# Designing a minibinder against arsenate reductase

This site on bacterial arsenate reductase poses a problem of charge and shape. Its loops and neighbouring helices carry many arginines and lysines, whose positive tips are well hydrated and whose long stems are nonpolar. A binder has to accommodate both parts while compensating for the water it displaces.

Target sequence: MKATIWHNPKCGTSRNTLAILEAREDIDLTVVEYLKTPPSRDKLAQLYRDAGMSPREGLRLRGTDAAERGLPDAGDDQVLDAMADDPRLIERPLVETEKGVRLCRPKEAVDEIL

Starting minibinder, 83 residues: MAELERVLGQDLSEEARAEIRQDYEMALKIIREVEAEPTYENYDALDIILDDLEERGVRGFPEYEEESAEFLAEERARRRRAQ

Predicted starting complex, target first:
């Protein structure tokens, strides 16, 4: 099974989710450090759509200026544009498998797409 | 340190204990990185790891929580003015 994780190695939840994926022998895993290799806005849109989430539900609020910029109340296009421009606005980790996409916060959400 | 010992004294799984210890060690590492090189990236990492510890009940770093919040707020304001 192919899987991709949008990973931040400084984040405990992201590391713990990665550990679940790495423990499975049946997973062909791609790790993307999204702060270094940001996903495009079109990729973000697809990820949130496949997760059944609006882009605003994927905003990292703590430690960012999302609230000050009014992003929680903004339209999807505005939020996606902001995330593509500043990947720090993206809550982590996102995981994509052949079964779907989940924002794995908590880490156990990954079990839904394995 | 006292907060870490208190949290680890709770009835936790071995997995949860290992995760908390790993986050604590990462926080100490990031603090040293911030002290050596006070960059936006290092303070962002600091905010992230301290939030992780807070979710686990570990609050051993109050001065760094304040310092991180102040630095990030100023840097965000500076970047908005430059746009």
């Amino acid at each position: 099974m192919k899987a991709t994780i949008w990973h931040n190695p400084k984040c405990g939840t992201s590391r713990n989710t990665l550990a679940i994926l790495e423990a499975r022998e049946d997973i062909d895993l791609t790790v993307v450090e999204y702060l270094k290799t940001p996903p495009s806005r079109d990729k973000l849109a697809q990820l949130y759509r496949d997760a059944g989430m609006s882009p605003r539900e994927g905003l990292r609020l703590r430690g960012t200026d999302a609230a000050e910029r009014g992003l929680p109340d903004a339209g999807d296009d505005q939020v996606l544009d902001a995330m593509a421009d500043d990947p720090r606005l993206i809550e982590r980790p996102l995981v994509e498998t052949e079964k779907g996409v989940r924002l794995c916060r908590p880490k156990e959400a990954v079990d839904e797409i394995l | 340190m006292a907060e870490l010992e208190r949290v680890l004294g709770q009835d936790l799984s071995e997995e949860a204990r290992a995760e908390i210890r790993q986050d604590y060690e990462m926080a100490l590492k990031i603090i040293r990185e911030v002290e050596a090189e006070p960059t936006y990236e290092n303070y962002d990492a600091l905010d992230i790891i301290l939030d992780d510890l807070e979710e686990r009940g570990v609050r051993g770093f109050p001065e760094y929580e304040e310092e991180s919040a102040e630095f990030l707020a100023e840097e965000r304001a500076r970047r908005r003015r430059a746009q």

All structures and outcomes described here came from computational prediction, and no affinity was measured.

In the starting model, binder helix 2 ran past target Lys10, Arg15, Asn16 and Lys107. Helix 3 presented acidic side chains to target Arg60, Arg62 and Arg88, while helix 4 reached target Gly63 through Asp65. Each candidate introduced mutations into the working design, meaning the best binder so far.

## 1. Ala45 to Leu and Glu54 to Arg

Changing Ala45 to Leu and Glu54 to Arg was predicted to be severely damaging. On helix 3, leucine kept alanine's contact with target Lys10, but Arg54 replaced a salt bridge to target Arg62 with a close approach of positive charges. Repulsion is a plausible cause, although neither mutation was tested alone.

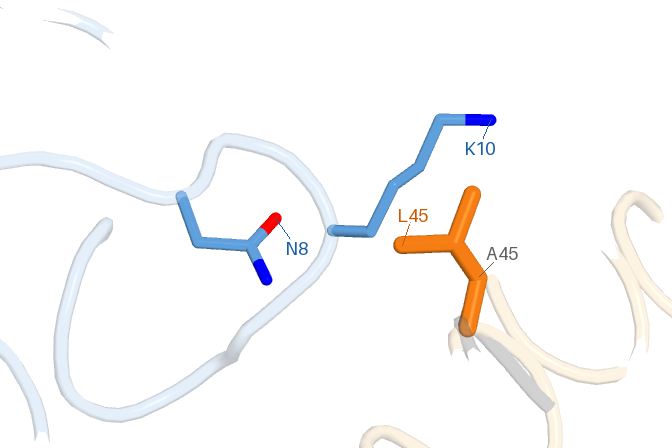
Ala45 to Leu near target Asn8 and Lys10, with the old side chain in gray, the new one in orange and target residues in blue. Here and below, any dashes link polar atoms that lie close in one sampled model; a bond that most other predictions lack is treated as absent in the text.

## 2. Asp52 to Pro

Asp52 to Pro was predicted to be highly damaging. The aspartate had hydrogen-bonded to the backbone of target Gly12, and the mutant could not be placed reliably on the target. Proline cannot supply that side-chain bond and, lacking a backbone NH, may also have disturbed helix 3.

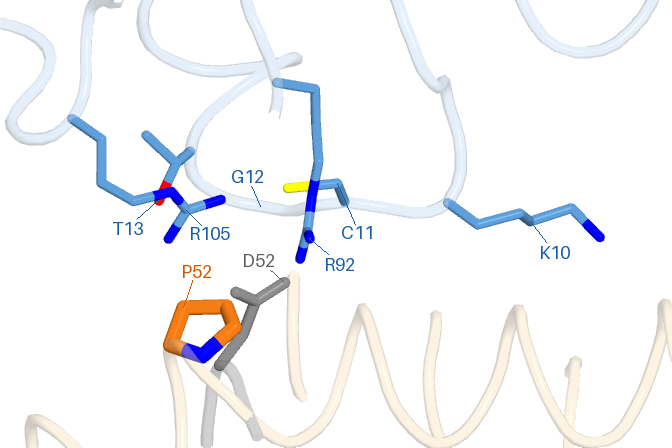
Asp52 to Pro, overlaid on the earlier design's pose, near target Cys11, Gly12 and Thr13.

## 3. Glu19 to His, Gln22 to Trp, Asp52 to Tyr and Arg76 to Phe

Together, these mutations were predicted to be severely damaging. The original side chains had made polar contacts with target Lys107, Arg15, Gly12, and Gly63 and Glu68, respectively. With rings in their place across helices 2, 3 and 4, no dependable binding arrangement emerged, and the blame could not be divided.

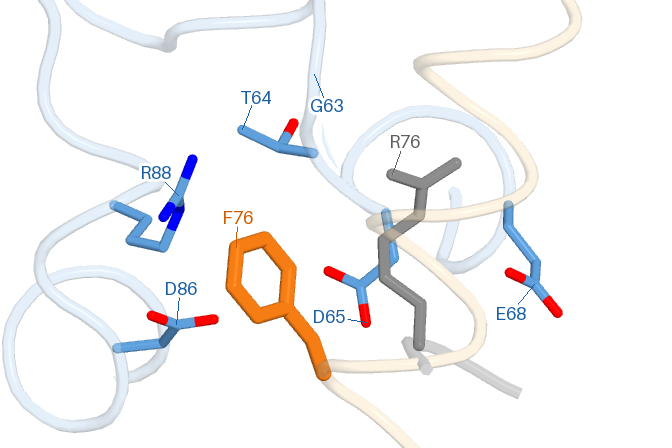
Arg76 to Phe near target Gly63, Thr64, Asp65 and Glu68.

## 4. Ile48 to Leu and Arg56 to Ala

The prediction for Ile48 to Leu with Arg56 to Ala was strongly damaging. Ile48, on helix 3, had nestled against target Cys11, Arg60 and Arg92, whereas leucine reached only the arginines. Arg56 had merely grazed target Asn16. Side-chain branching at position 48 may therefore matter, though the pairing left this unproven, and new polar contacts elsewhere did not compensate.

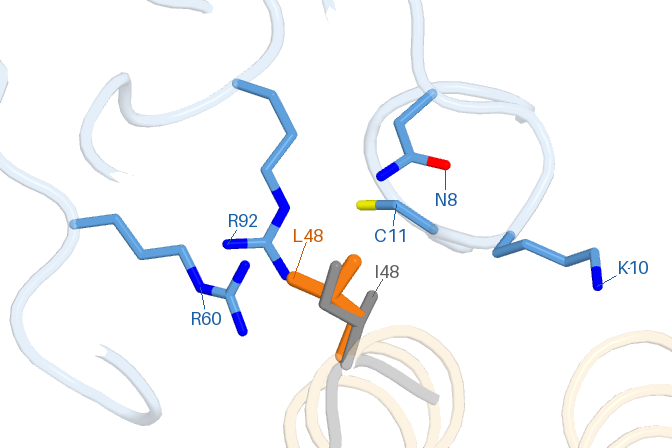
Ile48 to Leu among target Lys10, Cys11, Arg60 and Arg92.

## 5. Glu15 to Asp, Ala45 to Gln, Ile48 to Tyr and Leu72 to Tyr

This set was predicted to be very damaging. It shortened the acid paired with target Lys107 and enlarged the residues beside target Lys10, Cys11 and Gly63. Crowding is a reasonable guess, but the modelled complex was too uncertain to reveal new contacts.

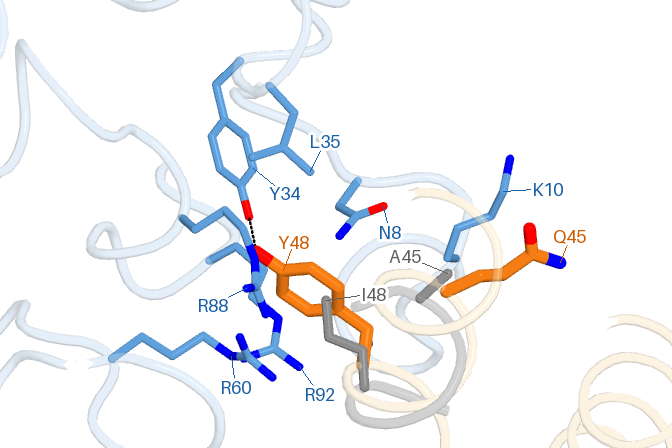
Ile48 to Tyr and Ala45 to Gln near target Lys10, Arg60, Arg88 and Arg92.

## 6. Ile30 to Asp and Asp44 to Gly

Combining Ile30 to Asp with Asp44 to Gly was predicted to be severely damaging. Ile30 had rested against target Lys10, and Asp44 had formed salt bridges with target Arg60 and Arg88. No trustworthy placement remained. Glycine removed the bridging carboxylate and may have loosened helix 3, while the loss of nonpolar surface at position 30 could also have contributed.

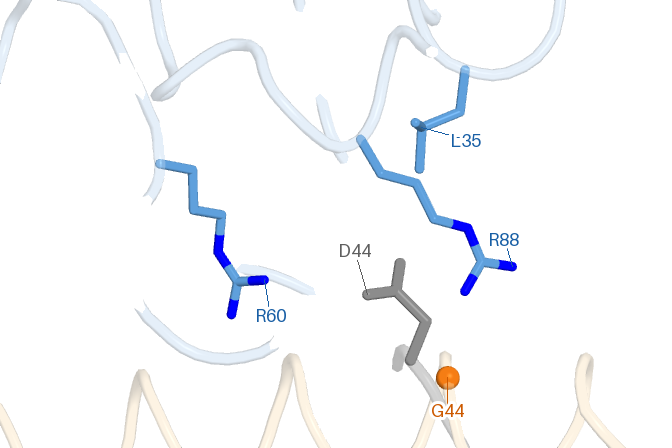
Asp44 to Gly near target Leu35, Arg60 and Arg88.

## 7. Gln22 to Glu

Gln22 to Glu was predicted to be tolerated, with essentially no change. On helix 2, a hydrogen bond to target Arg15 became a salt bridge with added packing. The cost of stripping water from a charge may have offset the attraction. The starting sequence remained the working design.

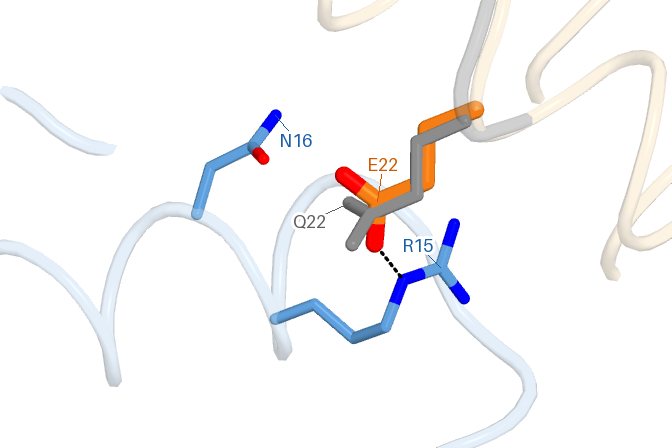
Gln22 to Glu beside target Arg15 and Asn16.

## 8. Glu19 to Leu

On its own, Glu19 to Leu was predicted to be highly damaging. Leucine still lay against target Asn16 but lost the salt bridge to target Lys107, and binder Gln22 lost its hydrogen bond to target Arg15. Packing alone was apparently insufficient at this helix 2 position.

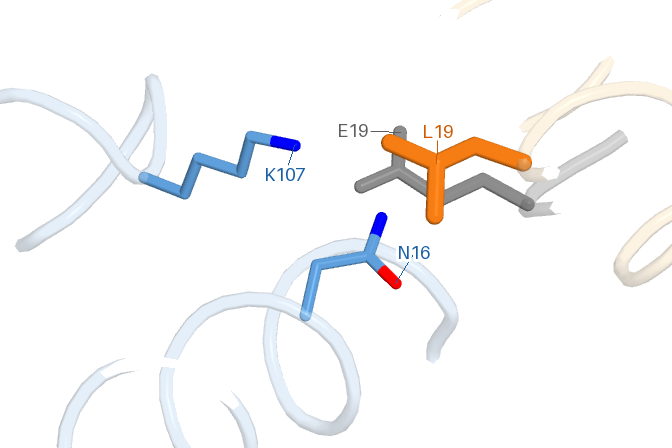
Glu19 to Leu beside target Asn16 and Lys107.

## 9. Tyr40 to Leu

Tyr40 to Leu was predicted to be tolerated, but brought no clear gain and was not kept. Both side chains leaned on target Arg88, suggesting that the ring was dispensable here. Binder Arg79 gained salt bridges to target Asp65 and Asp86, while hydrogen bonds to target Arg15 and Gly63 disappeared.

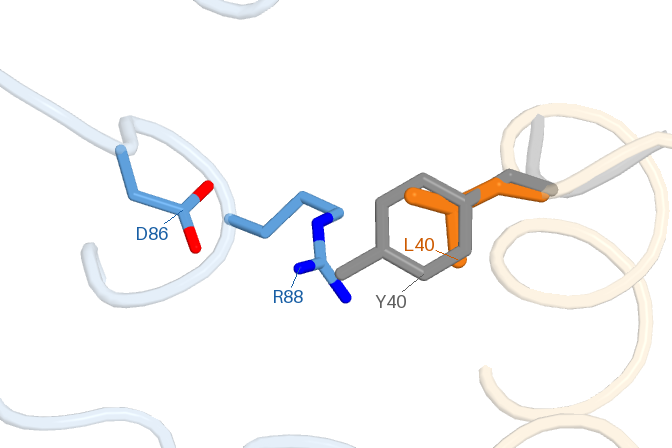
Tyr40 to Leu near target Asp86 and Arg88.

## 10. Gln22 to Glu, Ile30 to Val, Ile49 to Ala and Glu65 to Asn

This combination was predicted to be advantageous and became the working design. Glu22 formed a salt bridge with target Arg15, Val30 preserved packing against target Lys10, and Ala49 trimmed a side chain that had only brushed the target. On helix 4, Asn65 hydrogen-bonded to target Arg62, where glutamate had lacked a consistent partner. Gln22 to Glu had been neutral alone, so the benefit probably required at least one of its companions.

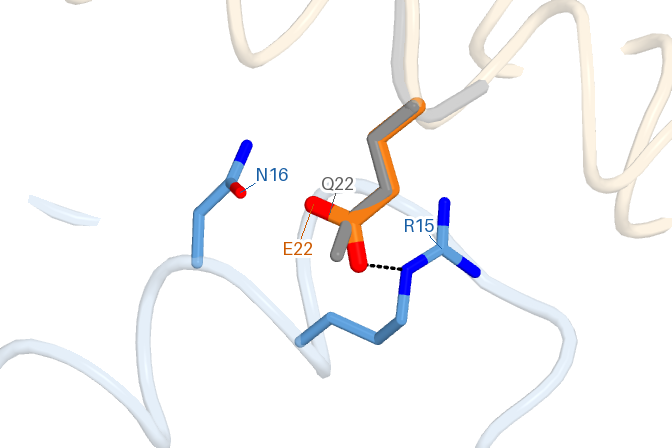
Gln22 to Glu with target Arg15 and Asn16.

## 11. Asp51 to Arg

The charge reversal Asp51 to Arg was predicted to be advantageous and was carried forward. In the working design, this helix 3 aspartate had touched target Arg62 and formed salt bridges with target Arg92 and Arg105. Arginine kept the packing, lost the bridges and put positive charge beside target Arg62. These contacts do not explain the improvement.

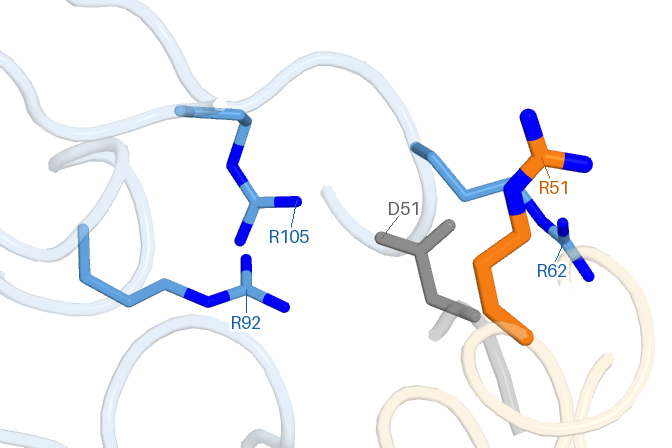
Asp51 to Arg among target Arg62, Arg92 and Arg105.

## 12. Glu19 to Gln and Met26 to Glu

A severely damaging effect was predicted for Glu19 to Gln with Met26 to Glu. Helix 2 gave up both the charge facing target Lys107 and the methionine lying against target Lys10 and Arg15, and the binder's position became uncertain. Methionine may suit those nonpolar stems better than an acid does, but its role was not isolated.

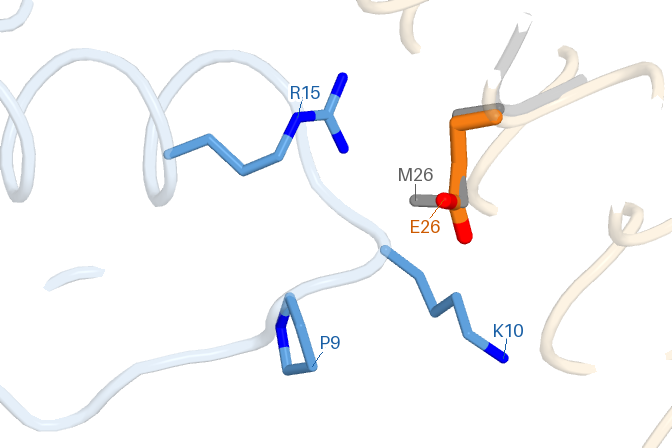
Met26 to Glu, overlaid on the earlier design's pose, near target Pro9, Lys10 and Arg15.

## 13. Asp52 to Pro

In the updated background, Asp52 to Pro was again predicted to be highly damaging. This time a complex could be modelled, in which the hydrogen bond to target Gly12 was gone and proline made no lasting contact. The repeated result suggested a need for that bond, an undistorted helix, or both.

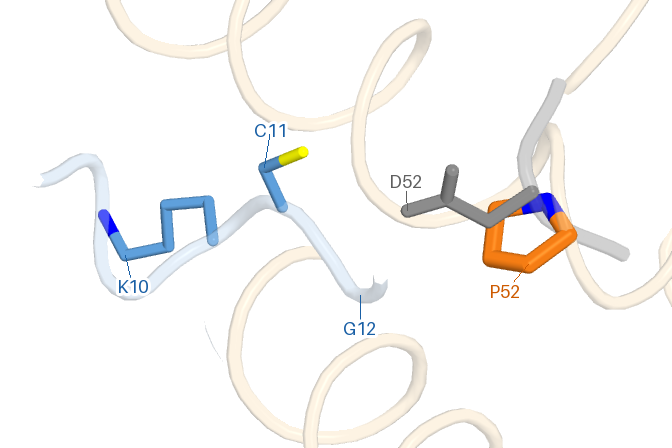
Asp52 to Pro beside target Lys10, Cys11 and Gly12.

## 14. Glu22 to Gln and Tyr40 to Leu

Glu22 to Gln with Tyr40 to Leu was predicted to be damaging. Packing against target Arg15 and Arg88 survived, but their salt bridges to binder positions 22 and 44, respectively, did not. Either residue at each mutated position had served about equally in the starting background, so tolerance appeared to depend on context.

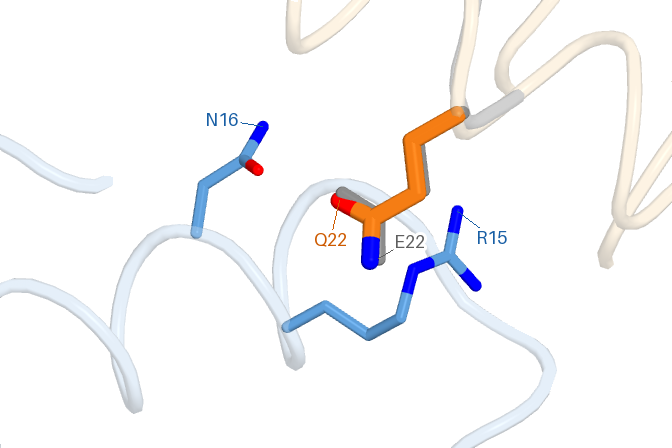
Glu22 to Gln beside target Arg15 and Asn16.

## 15. Glu19 to Gln and Leu72 to Phe

Pairing Glu19 to Gln with Leu72 to Phe was predicted to be damaging. Glutamine, like leucine earlier, kept contact with target Asn16 but lost the bridge to target Lys107. Phe72 only skimmed target Arg88, and helix 4 shed contacts with target Gly63, Thr64 and Asp65. Either change could have accounted for the decline.

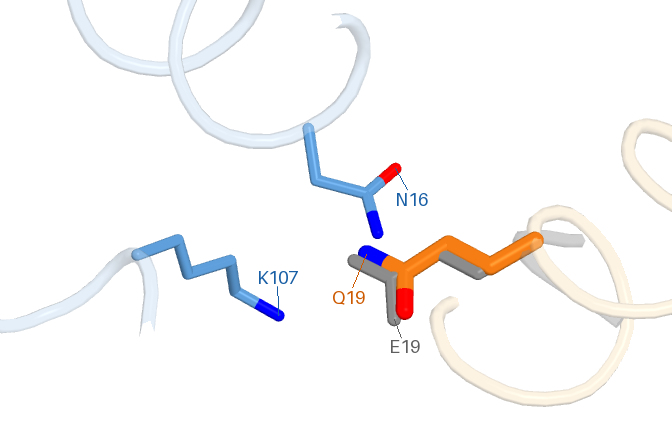
Glu19 to Gln beside target Asn16 and Lys107.

## 16. Glu54 to Asp and Leu72 to His

The candidate carrying Glu54 to Asp and Leu72 to His was predicted to be damaging. Both positions had been largely disengaged in the working design. Now Asp54 formed a salt bridge with target Arg62, and His72 hydrogen-bonded to the backbone of target Gly63. However, binder Arg76 lost its bond to that glycine, and binder Asp44 its bridge to target Arg88. The local gains may have displaced more useful interactions.

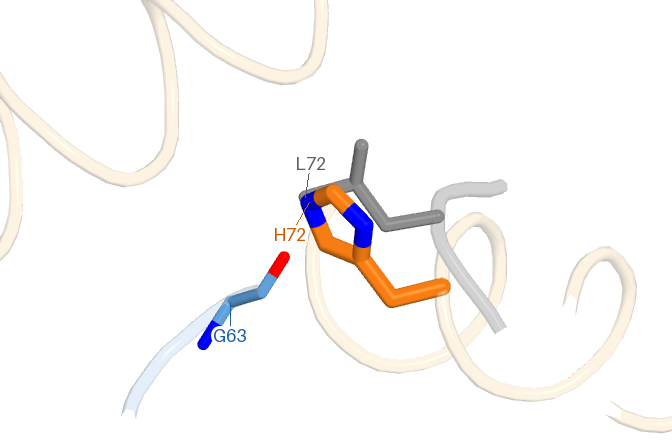
Leu72 to His beside target Gly63.

## 17. Arg51 to Asp and Pro62 to Glu

Arg51 to Asp together with Pro62 to Glu was predicted to be advantageous, and both were kept. Asp51 replaced the like-charge approach to target Arg62 with a salt bridge. Binder Asn65 regained its bond to that arginine, and binder Glu55 paired with target Arg105.

Binder position 62 had no stable target contact before or after, yet it was the only difference from candidate 10. Replacing this proline therefore seemed to help indirectly, perhaps by steadying helix 4 or adding negative charge.

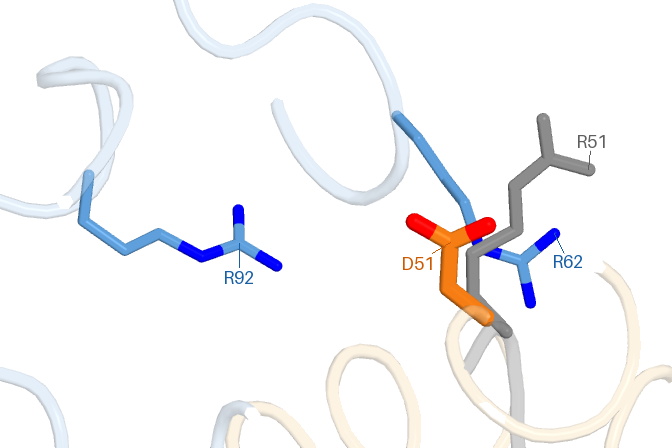
Arg51 to Asp near target Arg62 and Arg92.

## The final design

Candidate 17 was the best overall, with a confidently modelled interface and a large predicted advantage over the start. Its net mutations were Gln22 to Glu, Ile30 to Val, Ile49 to Ala, Pro62 to Glu and Glu65 to Asn.

Final sequence: MAELERVLGQDLSEEARAEIREDYEMALKVIREVEAEPTYENYDALDIALDDLEERGVRGFEEYNEESAEFLAEERARRRRAQ

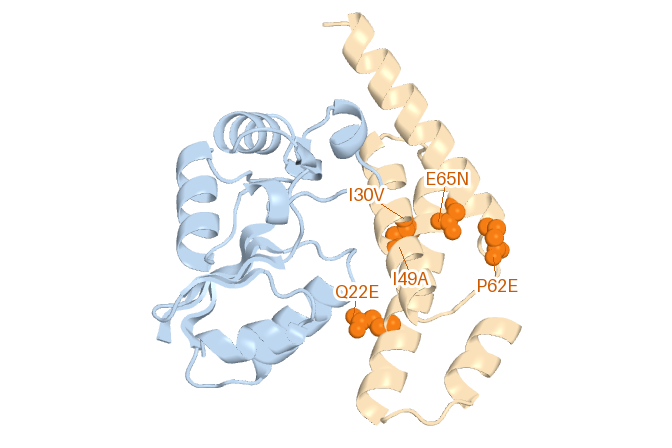
The final complex, with the target in pale blue, the binder in pale orange and side chains that differ from the start as orange spheres.

## What this target wants from a binder

The predictions favored an acidic face built around closely fitted nonpolar residues. On binder helix 2, Glu15 and Glu19 met target Lys107, Glu22 and Asp23 met target Arg15, and Glu33 met target Lys10. Among these, the evidence for needing an acid was clearest at position 19. On helix 3, Asp44, Asp47, Asp51, Glu54 and Glu55 engaged the target's arginines, while Asp52 bonded to the backbone of target Gly12.

The favored packing came from binder Met26, Val30 and the small Ala45 around target Lys10, Tyr40 against target Arg88, and Ile48 beside target Cys11. Helix 4 contributed a neutral amide, Asn65, for target Arg62, and basic Arg76 and Arg80 for the stretch from target Gly63 to Asp65.

The predictions most directly disfavored proline at binder position 52 and replacing the acid at 19 with leucine. Combined mutations also argued, less decisively, against bulk at 45, reshaping at 48, glycine at 44, acids at 26 or 30, and arginine at 54. Charge matching was a useful guide with exceptions, as position 51 showed, and the predictions favored adding contacts while preserving the surrounding network.